User: The target is a DNA repair protein from Bacteroidota, possibly a single domain.

Target sequence: MDIVWAHFDTSEIDYRESFYALYLNQANKVLGIKKISKCGITSTLVDVRIILQAALLCNATGFIVSHNHPSENLRPSPEDFKMTKKIKDASDLLSIRLLDHLILTSTEHLSFADEGYL

Starting antibody Fv, numbered sequentially along each chain: VH: QVQLQQSGPRLVRPSQTLSLTCAISGDLDEDEYYEWSWIRQSPSRGLEWLGRTMDTTGWNNDYAVSVKSRITVNPDTSRNQFTLQLNSVTPEDTALYYCARGNLLVPETGGAFDYWGQGTLVTVSS VL: QSALTQPASVSGSPGQSITISCTGTSSNIGKYNAVSWYQQHPDKAPKVLLYEVSKRVSGVSSRFSGSKSGNTASLTISGLQAEDQADYHCSSFAKGEKTVFGGGTKLTVL

Folding the sequences together gives this model.
Amino acid sequence: MDIVWAHFDTSEIDYRESFYALYLNQANKVLGIKKISKCGITSTLVDVRIILQAALLCNATGFIVSHNHPSENLRPSPEDFKMTKKIKDASDLLSIRLLDHLILTSTEHLSFADEGYL
Amino acid sequence: QVQLQQSGPRLVRPSQTLSLTCAISGDLDEDEYYEWSWIRQSPSRGLEWLGRTMDTTGWNNDYAVSVKSRITVNPDTSRNQFTLQLNSVTPEDTALYYCARGNLLVPETGGAFDYWGQGTLVTVSS
Amino acid sequence: QSALTQPASVSGSPGQSITISCTGTSSNIGKYNAVSWYQQHPDKAPKVLLYEVSKRVSGVSSRFSGSKSGNTASLTISGLQAEDQADYHCSSFAKGEKTVFGGGTKLTVL
């Protein structure tokens, strides 16, 4: 994975869960990045409508979502799996491909696609 | 308590397809995320993970590089089981085959295999 | 060829402690805390003892403990008993390969 989280606020990666979407065209050029949520220490709430609204407005054909775990635990939570399924199902209906979901810590990342979860 | 019960033929001819079934019984926790794997054991190679199926963002599969071109692992939710198909077998595929369950919520991308089937010794021979 | 290296055999006397090593690389054991240990008696399926390097499965005796240092994980069995005679396998997560196993160690109780 390249340095995709260059847009993450590295000073906050240890404090708060934040959720971003990175939008791509068919040539895999970045069309934009959008901060979807900034939650408290204990949870992240994500609105799928906002994720896909931005994808439609910038004419993305694919996108990557990412969020951080302040705990430094790379393991997806049950909520991470449920949220990712919702995003994938909605994006499939719109023919916009969810390419990956990245979980970030201060030093490492986990890719749903690389792990076979996506 | 969970039990994994295996079934399938014990003798397969070279070039044919090895097919095994693993039936799942017992109570599963609906808040857990499981992987359902096939693992084989031979004296020369020891334990070898072959592949898995898992319901994460929909059913997804993951296969070991060494067998990726020949393997399929499929869930059968209507019968509460999952299957192994290994195509184009050779005598080197002779092994004791196990199905096993893992929990995806254990740290660092999944964990131990906490339940195992009883094992099926499959011989590939003319 | 196993991705993780274990000694082929170890032995000990009842009441003693033994340690079984499992050596990988900086891209599996050295990088992740995803080492598991399995006990396998003859003609039986493997049974998990430890996961996440050092966590015991419920019901497993505290005589079994695990640790890792660098690229080497260790299983220690204290107070060795006759029924501990078995094969022992380690496993680790490895990116790309998912789960890799050691070659196994036959423990003999003298």

Advisor: All structures and outcomes here are computed predictions about the binding interface, not measurements.

User: The first round makes H:Y33N and H:V106I in the heavy chain and L:K31L in the light chain. What happens?

Advisor: H:Y33 rests against P78 and F81 (target residues carry no prefix), while H:V106 grazes R75 and L:K31 grazes E108. The calculation strongly disfavors the variant. No reliable pose emerges. Losing the aromatic ring may matter, but the three changes cannot be separated.

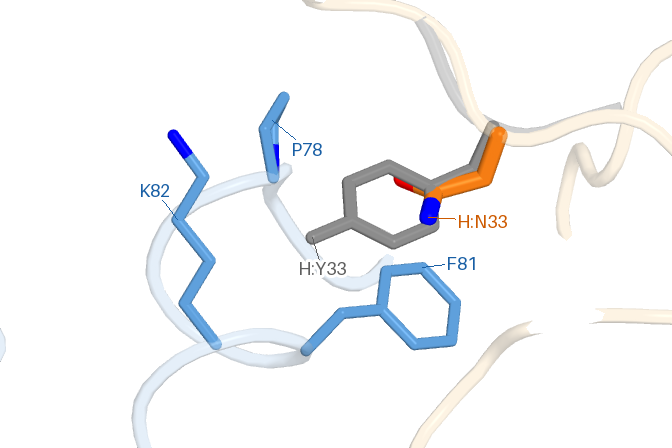
H:Y33N beside P78, F81 and K82, with the old side chain gray, the new one orange and target residues blue. In every panel, a dashed line is a polar contact in that particular model; the text counts only contacts that most of the models share.

User: What about H:V106S alone?

Advisor: The valine only brushes R75. With serine the modelled interface improves, making this the running best. Serine also just brushes R75, but neighboring H:L105 gains contact with P76. A smaller, polar residue may let the loop settle closer.

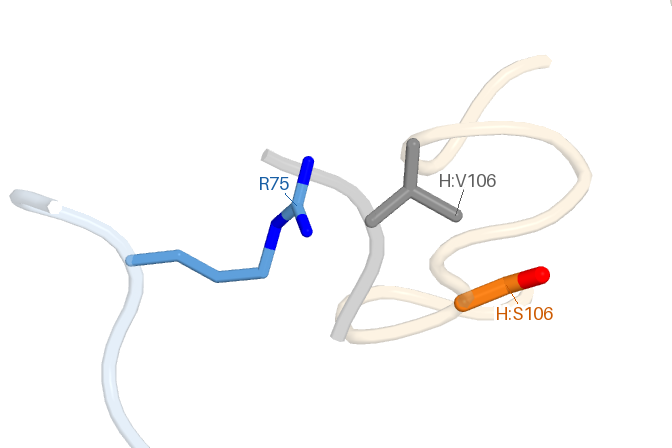
H:V106S beside target R75.

User: Keeping that serine, how does H:M54Y fare?

Advisor: H:M54, in CDR-H2, lies against G116 and Y117. The variant is far less likely to bind, by the model. Its placement is uncertain, but a rigid ring may not fit where flexible methionine does.

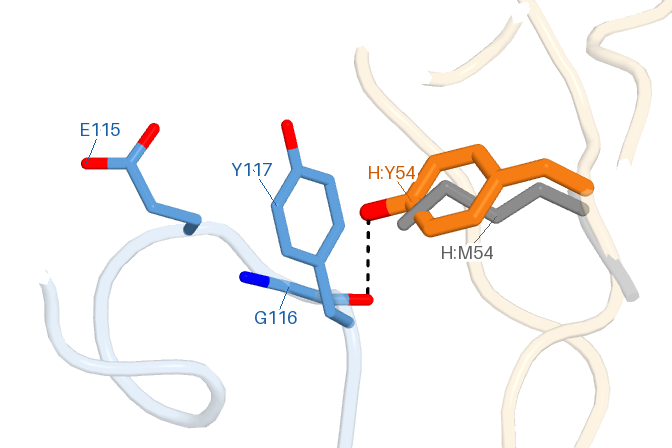
H:M54Y with target E115, G116 and Y117.

User: And H:T56Q, in the same loop?

Advisor: H:T56 touches F81 and Y117 and hydrogen-bonds to the Y117 backbone. The modelled interface deteriorates sharply, leaving no dependable pose. Glutamine's polar group probably reaches too far to replace threonine's hydroxyl.

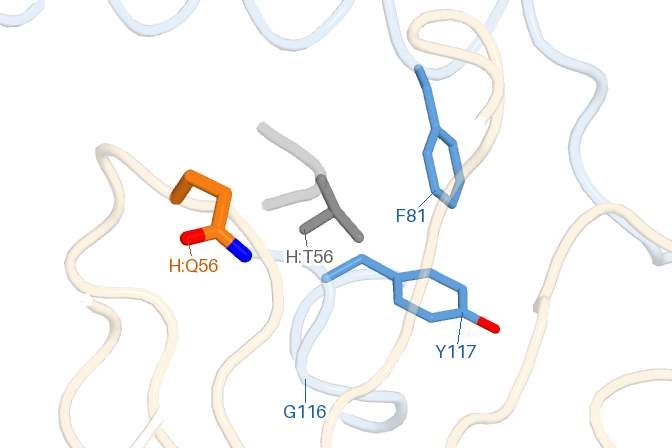
H:T56Q laid onto the earlier pose, with target F81, G116 and Y117.

User: What does H:D31W do?

Advisor: In the running best, H:D31 of CDR-H1 forms a salt bridge with K82. Tryptophan is heavily disfavored by the calculation, and the antibody cannot be placed with confidence. The change removes a charge and adds a large ring, which may be hard to accommodate.

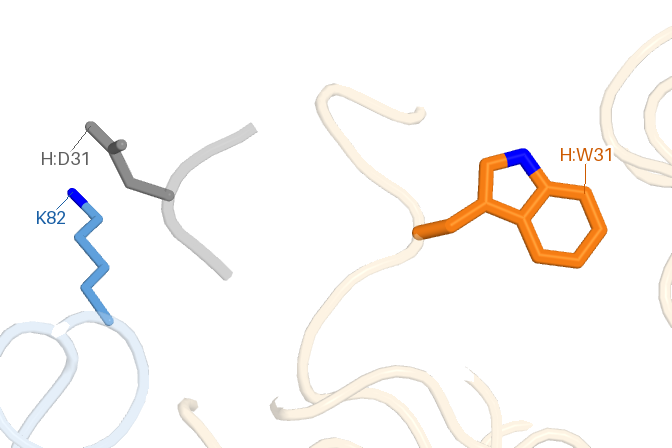
H:D31W overlaid on the earlier pose, near target K82.

User: Suppose H:R52K, H:T56A and H:G110E come together?

Advisor: H:R52 hydrogen-bonds to the E115 backbone, H:T56 meets F81 and Y117, and H:G110 skims R75. By the model, this combination is much less likely to bind than the running best. There is no trustworthy pose to inspect. Alanine lacks the hydroxyl and lysine the guanidinium, so bonds to the target's backbone may suffer, though no single change can be blamed.

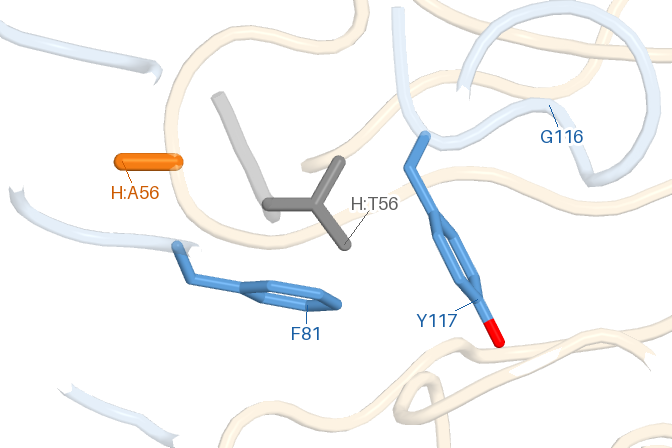
H:T56A superimposed on the earlier pose, with target F81, G116 and Y117.

User: What if the aspartate that pairs with K82 becomes serine, H:D31S?

Advisor: The modelled interface is about as good as before, and the running best keeps aspartate. Serine makes no lasting target contact, so the salt bridge seems dispensable. That suggests tryptophan's problem is bulk more than lost charge.

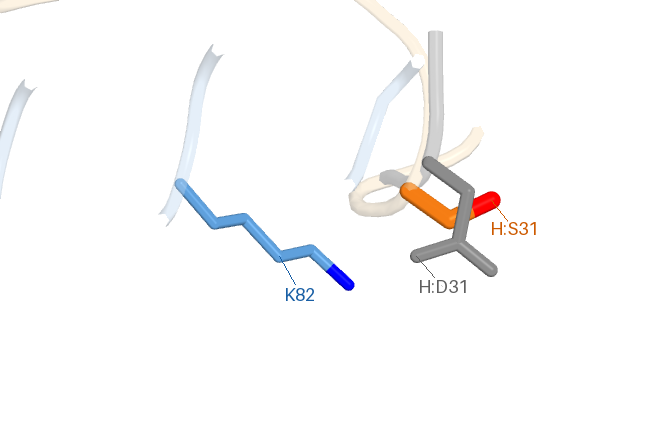
H:D31S near target K82.

User: How about H:Y33V, H:T57V and H:L105T in one round?

Advisor: H:Y33 touches P78 and F81. H:T57 contacts T84, K85, F112 and L118 and bonds to the Y117 backbone, while H:L105 lies along R75, P76, P78 and F81. The calculation favors the trio, and all three join the running best.

The pose shifts: H:V33 meets K85, H:V57 keeps only L118, and H:T105 sits against F81 and K82. H:E32 takes over the K82 salt bridge from H:D31. H:R52 gains Y117 and H:L104 gains F81, while H:M54 loses G116 and H:T56 loses F81. Smaller side chains may permit this reseating, but the credit belongs to the set.

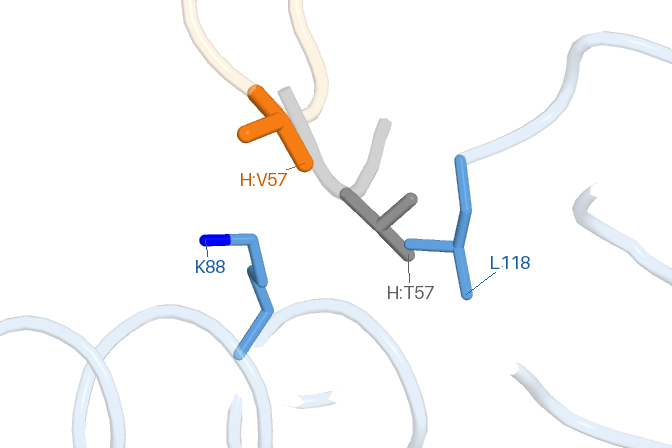
H:T57V with target K88 and L118, the old binder laid onto the new pose.

User: From there, what does H:T105V do?

Advisor: This CDR-H3 threonine touches F81 and K82. With valine, the modelled interface deteriorates greatly. The antibody moves, placing valine against S77, P78 and F81. K82 returns to H:D31, H:T56 regains F81 and H:V57 reaches T84, while H:V33 loses K85 and H:R52 loses Y117. Valine and threonine are similar in shape, so the hydroxyl may matter, though the contacts do not show why.

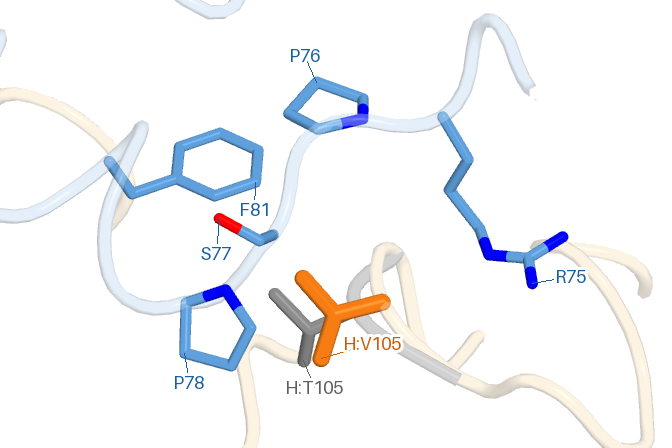
H:T105V with target R75, P76, S77, P78 and F81, the old binder overlaid on the new pose.

User: And H:D31N, H:V57I and L:K98V together?

Advisor: In the running best, H:D31 grazes K85, H:V57 touches L118, and L:K98 lies against E115 in a salt bridge. The variant is far less likely to bind, by the model, and has no convincing pose. Losing the charge pair or crowding CDR-H2 could each contribute.

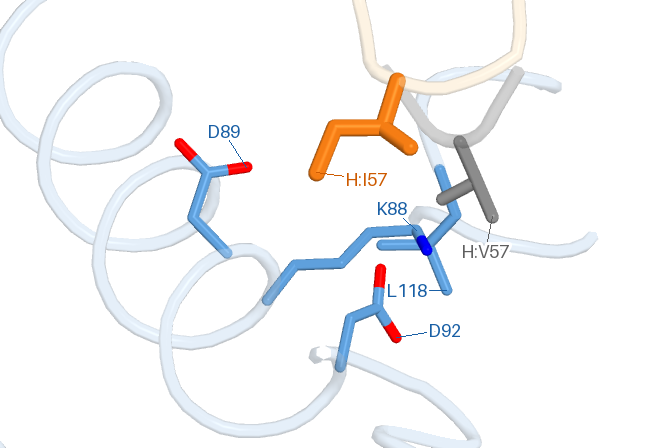
H:V57I with target K88, D89, D92 and L118.

User: What follows from H:R52A, H:L104R and L:K95R?

Advisor: H:R52 bonds to the E115 backbone and touches Y117, H:L104 contacts F81 and Y117, and L:K95 bonds to the backbone of target H109. The calculation strongly disfavors this set and leaves its placement unresolved. Removing a hydrogen bond or putting charge into a hydrophobic contact could be costly, but neither is tested alone.

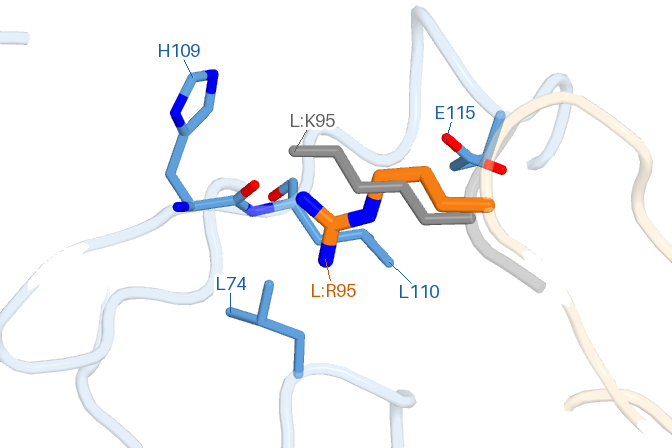
L:K95R laid onto the earlier pose, with target L74, H109, L110 and E115.

User: How does H:S106L compare?

Advisor: The serine now lightly touches P78. Leucine makes binding less likely, by the model. It reaches N73, R75 and P76 in a shifted pose. H:T56 gains F81 and H:V57 gains T84 and K85, but H:E32 loses K82, H:V33 loses K85 and H:R52 loses Y117. These trades do not clearly explain the result, though serine's advantage over both valine and leucine suggests a small, polar residue suits this spot.

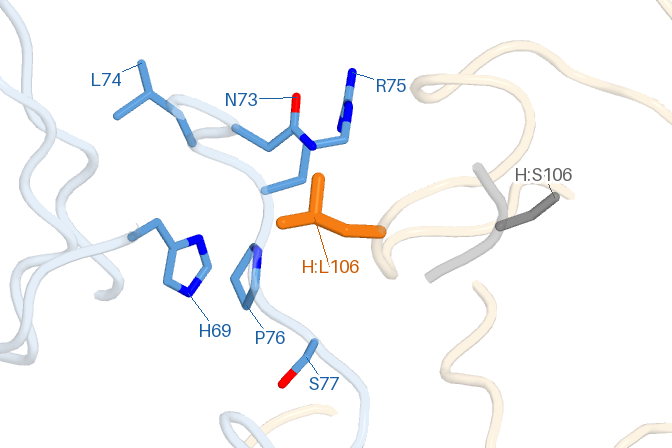
H:S106L near target N73, R75 and P76, the old binder superimposed on the new pose.

User: What about H:N60M?

Advisor: H:N60 touches L118 and hydrogen-bonds to its backbone. The modelled interface deteriorates, so asparagine stays. Methionine keeps the contact but loses the hydrogen bond, which is the likely cost.

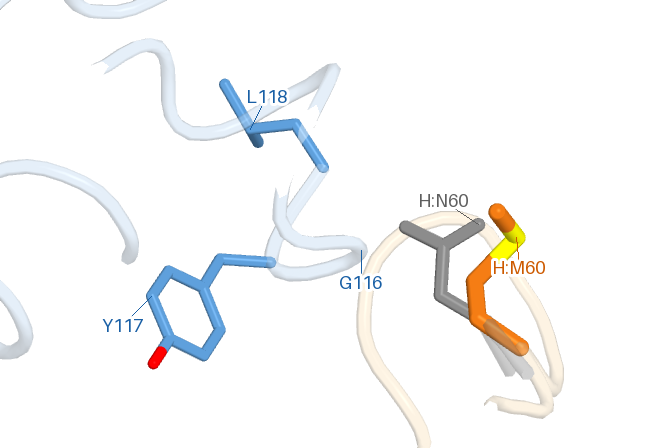
H:N60M with target G116, Y117 and L118.

User: And L:A34R?

Advisor: This CDR-L1 alanine rests against R75. Arginine is strongly favored by the calculation and enters the running best. It forms a salt bridge with E115, and the pose shifts. K82 passes from H:E32 to H:D31, H:M54 regains G116 and H:T56 regains F81, while H:V33 loses K85 and H:R52 loses Y117. Similar rearrangements accompany the disfavored H:T105V, so the new charge pair is the likelier source of the gain.

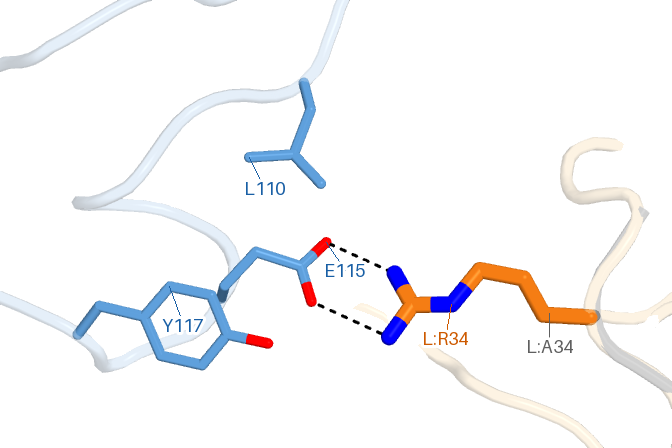
L:A34R with target L110, E115 and Y117, the old binder laid onto the new pose.

User: Which design is best overall?

Advisor: The one carrying H:Y33V, H:T57V, H:L105T, H:V106S and L:A34R. By the model, it is far more likely to bind than the start, and its interface is confidently predicted.

Its sequence: VH: QVQLQQSGPRLVRPSQTLSLTCAISGDLDEDEVYEWSWIRQSPSRGLEWLGRTMDTVGWNNDYAVSVKSRITVNPDTSRNQFTLQLNSVTPEDTALYYCARGNLTSPETGGAFDYWGQGTLVTVSS VL: QSALTQPASVSGSPGQSITISCTGTSSNIGKYNRVSWYQQHPDKAPKVLLYEVSKRVSGVSSRFSGSKSGNTASLTISGLQAEDQADYHCSSFAKGEKTVFGGGTKLTVL

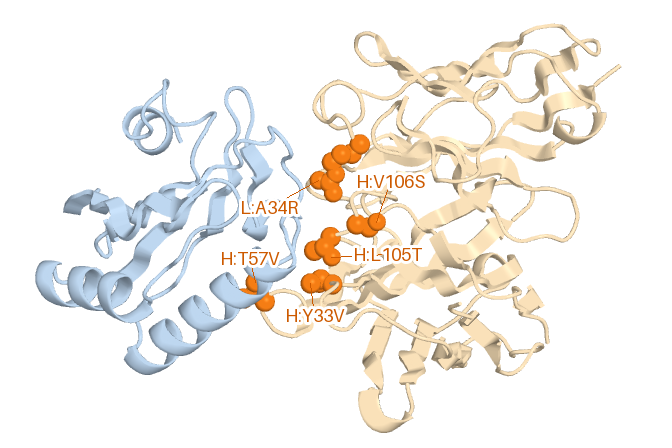
The whole final complex, with the target pale blue, the binder pale orange and side chains that differ from the start as orange spheres.

User: What does this target want from a binder?

Advisor: The predictions favor a close fit around the target's C-terminal residues. H:R52 hydrogen-bonds to the E115 backbone, and H:T56, H:N60 and the main chain of H:V57 bond to that of Y117. Moderately sized hydrophobic side chains at H:M54, H:V57 and H:L104 surround Y117, while compact H:V33, H:T56 and H:T105 cover F81.

They also favor positive light-chain residues facing the acidic pair, L:R34 at E115 and L:K95 at D114, with L:K98 touching both. Target R75 pairs with acidic L:E52 and bonds to the backbone of small H:S106. The H:D31 salt bridge appears optional where tested.

The predictions argue against large rings replacing H:D31 or H:M54, a longer side chain at H:T56, and hydrophobic replacements for H:N60, H:T105 or H:S106.